Designing a nanobody against an actinomycete sigma factor

The target is a sigma factor from Actinomycetes, or possibly one domain of it. Its site is mostly helical, mixing aromatic and aliphatic side chains with charged ones.

Target sequence: MSMTAVEQAYRRHWARLLALLTAELRDLDLAEESLQDAFAAALAAWPPEPANPPAWLLTTARRRALSRLRREAVAARKLPLLVVDDPPRPRPSPTSGSS

Starting nanobody: QVQLVESGGGLVQAGGSLRLSCAASGRTISLYSVGWFRQAQGKEREFVATITGILGSTYYTNSVKGRFTISRDDATNTVYLQMNSLKPEDTAIYYCAAVFEPFMSSYDPPSSYRYWGQGTQVTVSS

The predicted pose of the binder on its target:
Amino acid sequence: MSMTAVEQAYRRHWARLLALLTAELRDLDLAEESLQDAFAAALAAWPPEPANPPAWLLTTARRRALSRLRREAVAARKLPLLVVDDPPRPRPSPTSGSS
Amino acid sequence: QVQLVESGGGLVQAGGSLRLSCAASGRTISLYSVGWFRQAQGKEREFVATITGILGSTYYTNSVKGRFTISRDDATNTVYLQMNSLKPEDTAIYYCAAVFEPFMSSYDPPSSYRYWGQGTQVTVSS
């Protein structure tokens, strides 16, 4: 009956790390999913436990969040942008693509 | 982001069986507590069964104990609900739901679920 290092880190750090990531990213969903990814990575990589588990988790979550943002930015550039005529006149609104 | 897709619903006679599947993508489902919920027409959604996190502990609402079995196949990232001895009152839309809780105990099923499937209809005729 021993708690793994990942379980200990989860119970001790989850709430604070989520709050920090949410504040940094200003996006709770992205922060939550990126932190989930970091804990999943820890389950695959530990043992050995890193010297500073919360720092490792935060760094890993940041990397996952930036990677997702980069993929979304690339996908947005590949989609045609809706062209909105700047002159004020009646015209149909363009339809934007959805993610 | 966890995406959940239910399948396996349909029409079955009372006393029959169905097996629902909840296929997950995007994340390893064994790190999540996964539950089945159902909603009959005109009623509130109700809890049916859950399989929790890495330990895979299970919990069932009383009306389905002994008839329904929740299970998980980690190789296919899929959760199942085997439904036996079906009754007309089991008729409902069945939803699969998940929340990140790898270390949850069987005494404390999640109070809320974050990710939801679209539902699959189960109809039990008499």

Every structure and binding verdict here comes from computation rather than experiment. Numbering runs sequentially along each chain, not by an antibody scheme; CDR1 to CDR3 are the binder's variable loops.

Trial 1. Problem: With Tyr32 to Gln in CDR1 and Arg114 to Lys in CDR3, is the binder predicted to retain less affinity than the starting design? Solution: Yes, it retains less, and cannot be placed reliably. Tyr32 normally packs against and hydrogen-bonds to target Gln36, while Arg114 forms salt bridges with target Asp29 and Glu32. Lysine keeps the charge but glutamine lacks the ring, so lost packing is a possible cause.

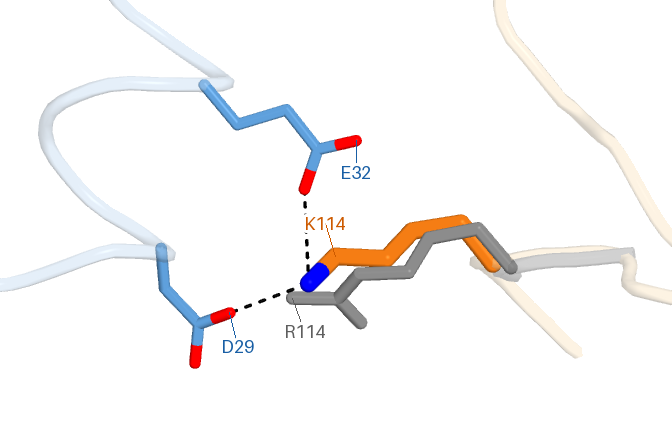
Arg114 to Lys beside target Asp29 and Glu32, with the old side chain gray, the new orange and the target blue. In every panel, a dashed line is a polar contact in that particular model; the text counts only contacts that most of the models share.

Trial 2. Problem: Is Phe103 to Ala, in CDR3, predicted to be worse at binding than the best design so far? Solution: Yes, far worse, with no dependable pose. Phe103 lies against target Val6, Glu7, Tyr10 and Leu43, and makes a backbone hydrogen bond to Arg11. In this setting, a methyl group apparently cannot replace the ring.

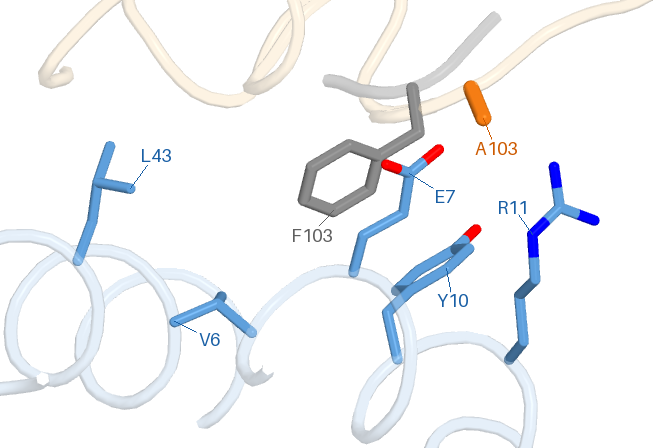
Phe103 to Ala, with target Val6, Glu7, Tyr10, Arg11 and Leu43.

Trial 3. Problem: Would Glu101 to Gln, in CDR3, hurt the binder's modelled grip? Solution: No, it should hold about steady. The pose shifts, but both side chains only graze target Tyr10, and removing the charge seems to matter little. The starting design stays.

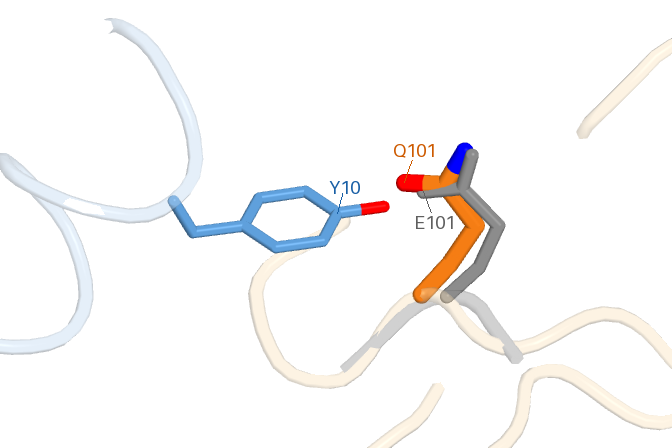
Glu101 to Gln, beside target Tyr10.

Trial 4. Problem: Should we expect Arg27 to His in CDR1, with Phe103 to Lys, to bind worse than the best design so far? Solution: Yes, far worse, and its placement is uncertain. Arg27 forms a salt bridge with target Asp37, despite lying near the like-charged Arg68. Shorter, mostly neutral histidine may miss that bridge, while lysine brings charge to a largely nonpolar patch. Either could be responsible.

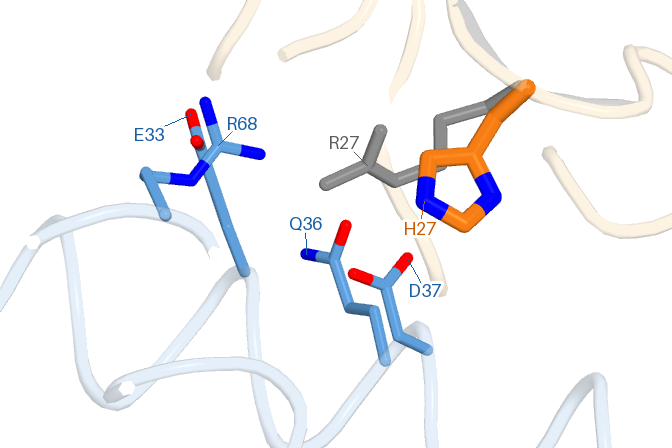
Arg27 to His, laid onto the earlier pose, with target Glu33, Gln36, Asp37 and Arg68.

Trial 5. Problem: Does Glu101 to Arg, with Phe103 to Ala, retain less predicted affinity? Solution: No, it holds more, and both swaps carry forward. The pose shifts, and Ala103 rests against target Glu7, Tyr10 and Arg11. Binder Arg27 gains packing on target Gln36, binder Thr28 reaches Leu43, and Ile54 in CDR2 moves from Leu43 to Glu7. Since Ala103 alone fares badly, Arg101 makes the difference, though its faint contact with Tyr10 does not explain how.

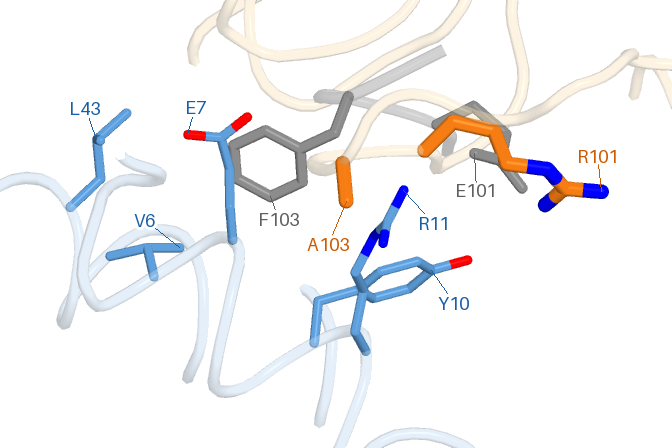
Glu101 to Arg and Phe103 to Ala, with target Val6, Glu7, Tyr10, Arg11 and Leu43.

Trial 6. Problem: Is Leu55 to Asn in CDR2, with Arg114 to Lys, predicted to be worse at binding? Solution: No, it is better, and both are kept. Leu55 only brushes target Met1 and Glu7, and Asn55 makes no lasting contact. Lys114 preserves arginine's salt bridges to target Asp29, Glu32 and Glu33, while binder Thr28 loses its packing on Leu43. These contacts leave the gain unexplained.

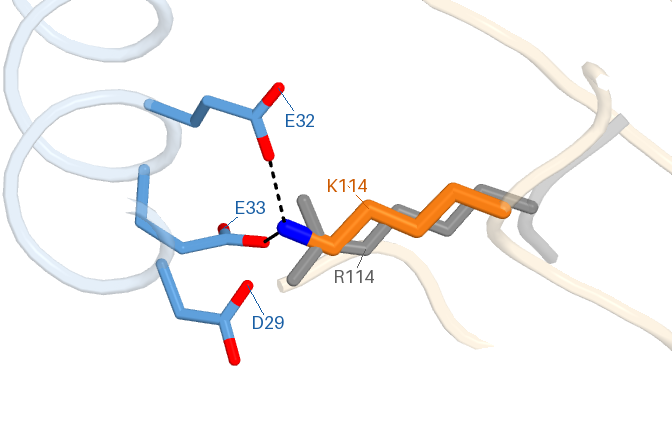
Arg114 to Lys, with target Asp29, Glu32 and Glu33.

Trial 7. Problem: Would Phe100 to Leu and Pro102 to Met, both in CDR3, hurt the modelled grip? Solution: Yes, they would weaken it greatly, leaving no trustworthy pose. Phe100 nestles among target Tyr10, Trp14, Gln36 and Phe39, and Pro102 leans on Tyr10. Leucine may fill this aromatic pocket poorly, or losing proline may loosen the loop.

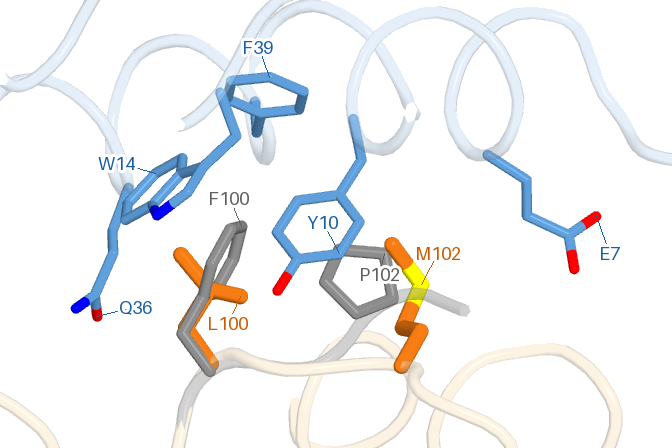
Phe100 to Leu and Pro102 to Met, laid onto the earlier pose, with target Glu7, Tyr10, Trp14, Gln36 and Phe39.

Trial 8. Problem: Should we expect Ala103 to Phe to bind worse than the best design so far? Solution: Yes, far worse. Alanine sits against target Tyr10 and Arg11; the restored ring covers Val6, Glu7, Tyr10 and Leu43, and binder Ile54 regains Leu43. But binder Arg27 and Tyr32 lose their packing on target Gln36, and Arg27 its hydrogen bond there. Bulk at 103 now seems to cost contacts elsewhere.

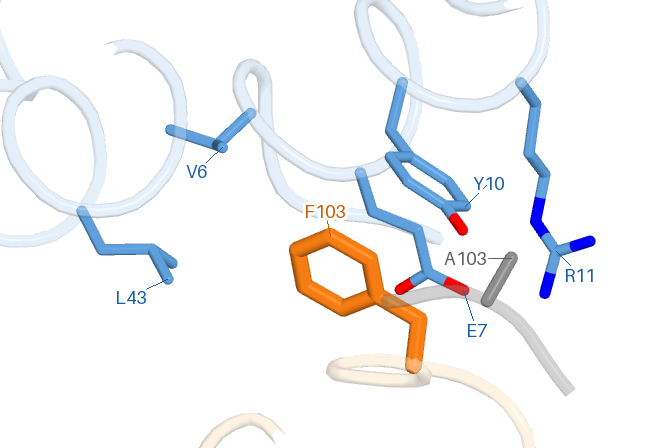
Ala103 to Phe, with target Val6, Glu7, Tyr10, Arg11 and Leu43.

Trial 9. Problem: Does Thr28 to Ser, in CDR1, retain less predicted affinity? Solution: Yes, it retains less. Threonine just touches target Leu43, whereas serine, a methyl group smaller, has no stable contact. Binder Arg101 gains a hydrogen bond to target Tyr10, apparently too little to offset the lost nonpolar contact.

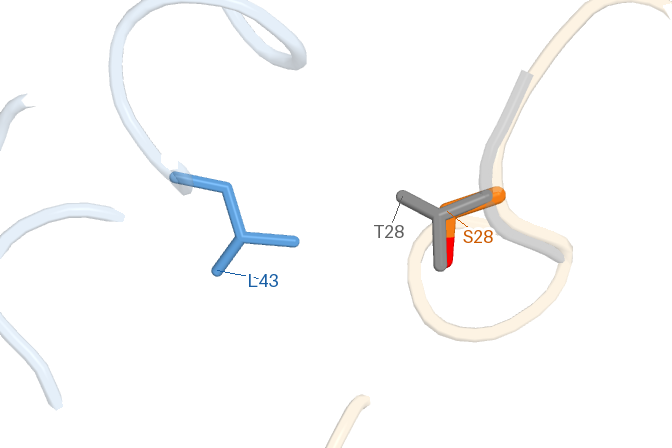
Thr28 to Ser, beside target Leu43.

Trial 10. Problem: Is Ile54 to Arg, with Ala103 to Val, predicted to be worse at binding? Solution: Yes, far worse. Ile54 packs against target Val6 and Glu7, but arginine merely skims Glu7 and Leu43. Val103 keeps target Arg11 and trades Tyr10 for Glu7. Lost packing at 54 or added bulk at 103 could be the cause.

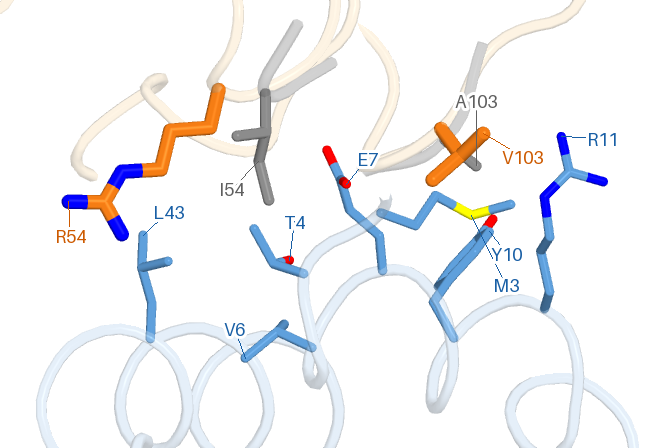
Ile54 to Arg and Ala103 to Val, with target Met3, Thr4, Val6, Glu7, Tyr10, Arg11 and Leu43.

Trial 11. Problem: Would Phe100 to Tyr and Tyr115 to Ile, both in CDR3, hurt the modelled grip? Solution: Yes, severely, and no reliable pose emerges. Tyr115 hydrogen-bonds to target Glu33 and Gln36, which isoleucine's side chain cannot do. A hydroxyl at 100 may also crowd the aromatic pocket.

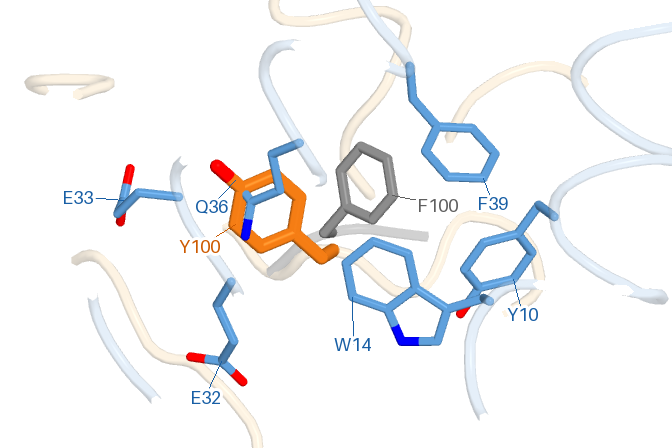
Phe100 to Tyr, laid onto the earlier pose, with target Tyr10, Trp14, Glu32, Glu33, Gln36 and Phe39.

Trial 12. Problem: Should we expect Thr28 to Pro to bind worse than the best design so far? Solution: No, it should bind better, and it carries forward. Where threonine grazes target Leu43, proline packs against both Ala40 and Leu43. Together with serine's result, this suggests that the spot rewards nonpolar contact.

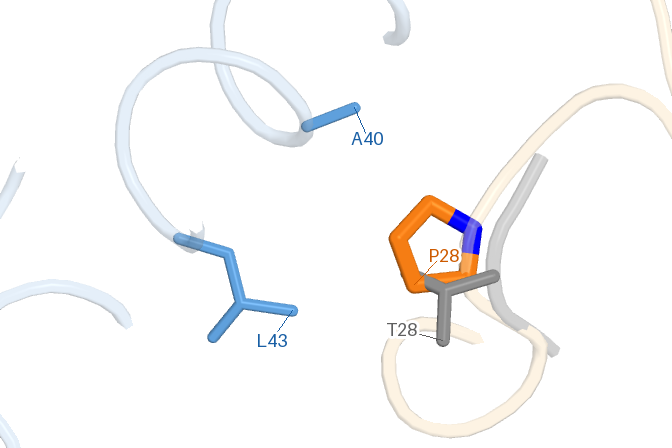
Thr28 to Pro, with target Ala40 and Leu43.

Trial 13. Problem: Does Phe100 to Glu, with Pro102 to Ser, retain less predicted affinity? Solution: Yes, much less, with its position unresolved. Glutamate would bury a charge among the target's rings, and serine gives up proline's rigidity and nonpolar face against target Tyr10. Both plausibly hurt.

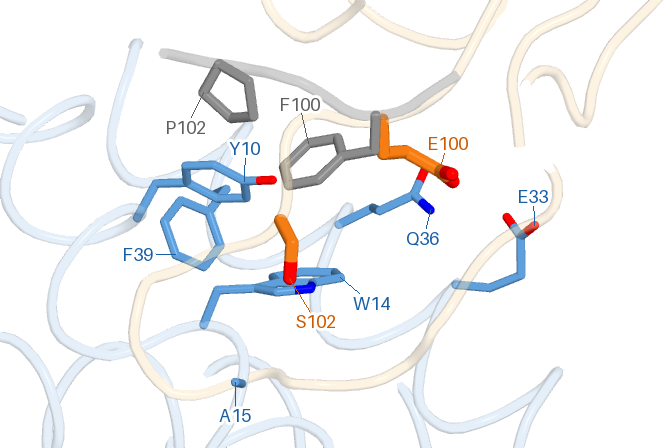
Phe100 to Glu and Pro102 to Ser, laid onto the earlier pose, with target Tyr10, Trp14, Ala15, Glu33, Gln36 and Phe39.

Trial 14. Problem: Is Tyr32 to Phe, with Phe100 to Tyr, predicted to be worse at binding? Solution: Yes, far worse, and the model cannot settle on a pose. Position 32 loses the hydroxyl suited to bonding with target Gln36, while 100 brings one into a mostly nonpolar pocket. Their effects cannot be separated.

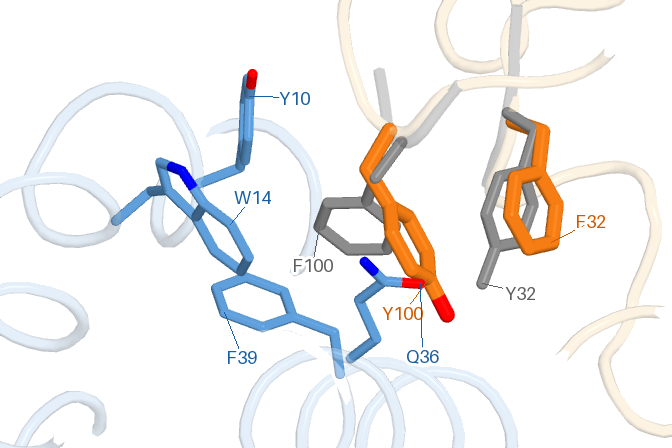
Tyr32 to Phe and Phe100 to Tyr, laid onto the earlier pose, with target Tyr10, Trp14, Gln36 and Phe39.

Trial 15. Problem: Would Val99 to Gly in CDR3, with Ala103 to Phe, hurt the modelled grip? Solution: Yes, greatly, with no credible placement. Val99 has no regular target contact, though glycine could slacken the loop. Ala103 now fits against target Glu7 and Arg11, and trial 8 suggests the ring alone could explain the loss.

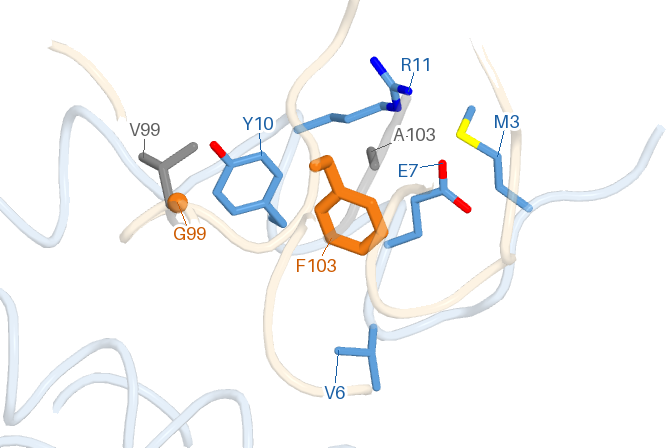
Val99 to Gly and Ala103 to Phe, with target Met3, Val6, Glu7, Tyr10 and Arg11.

Trial 16. Problem: Should we expect Arg27 to Ile, with Arg101 to Thr, to bind worse than the best design so far? Solution: Yes, far worse, and its pose is doubtful. Arg27 forms salt bridges with target Glu33 and Asp37 and hydrogen-bonds to Gln36 and the Glu33 backbone, all beyond isoleucine's side chain. Arg101 hardly touches target Tyr10, but trial 5 warns against dismissing it.

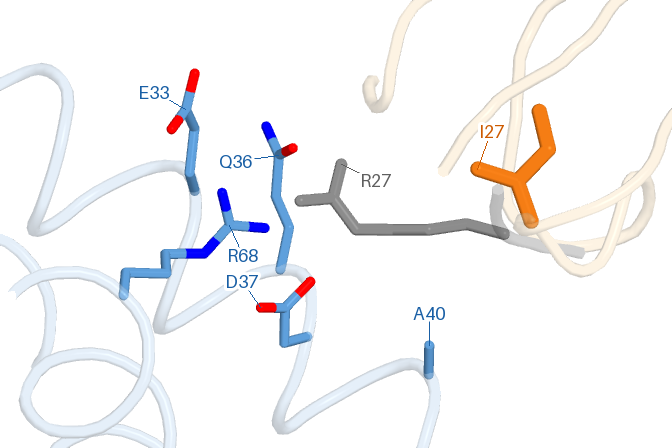
Arg27 to Ile, with target Glu33, Gln36, Asp37, Ala40 and Arg68.

The best design overall comes from trial 12 and carries Thr28 to Pro, Leu55 to Asn, Glu101 to Arg, Phe103 to Ala and Arg114 to Lys. It is predicted to bind far better than the start, with a confidently modelled interface.

Final sequence: QVQLVESGGGLVQAGGSLRLSCAASGRPISLYSVGWFRQAQGKEREFVATITGINGSTYYTNSVKGRFTISRDDATNTVYLQMNSLKPEDTAIYYCAAVFRPAMSSYDPPSSYKYWGQGTQVTVSS

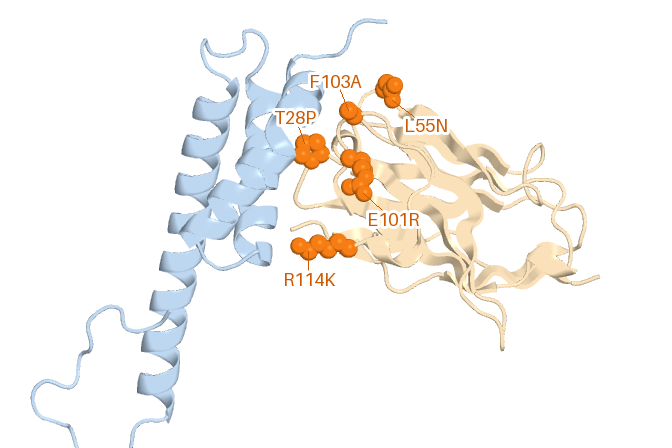
The final complex, with the target pale blue, the binder pale orange and side chains that differ from the start as orange spheres.

What does this target want? The predictions favor binder Phe100 among target Tyr10, Trp14, Gln36 and Phe39, with Pro102 beside it, although neither is ever swapped alone. They favor nonpolar Pro28 and Leu31 against target Ala40 and Leu43, and Ile54 against Val6 and Glu7. The target's acidic stretch suits positive charges, binder Arg27 facing Glu33 and Asp37 and Lys114 facing Glu32 and Glu33, while binder Tyr32 and Tyr115 supply hydrogen bonds to Gln36. Small Ala103 is favored in partnership with Arg101. The predictions argue against alanine at 103 while Glu101 remains, bulk there once Arg101 is present, serine at 28, and combinations that disturb Phe100 or strip the polar groups from 27, 32 or 115.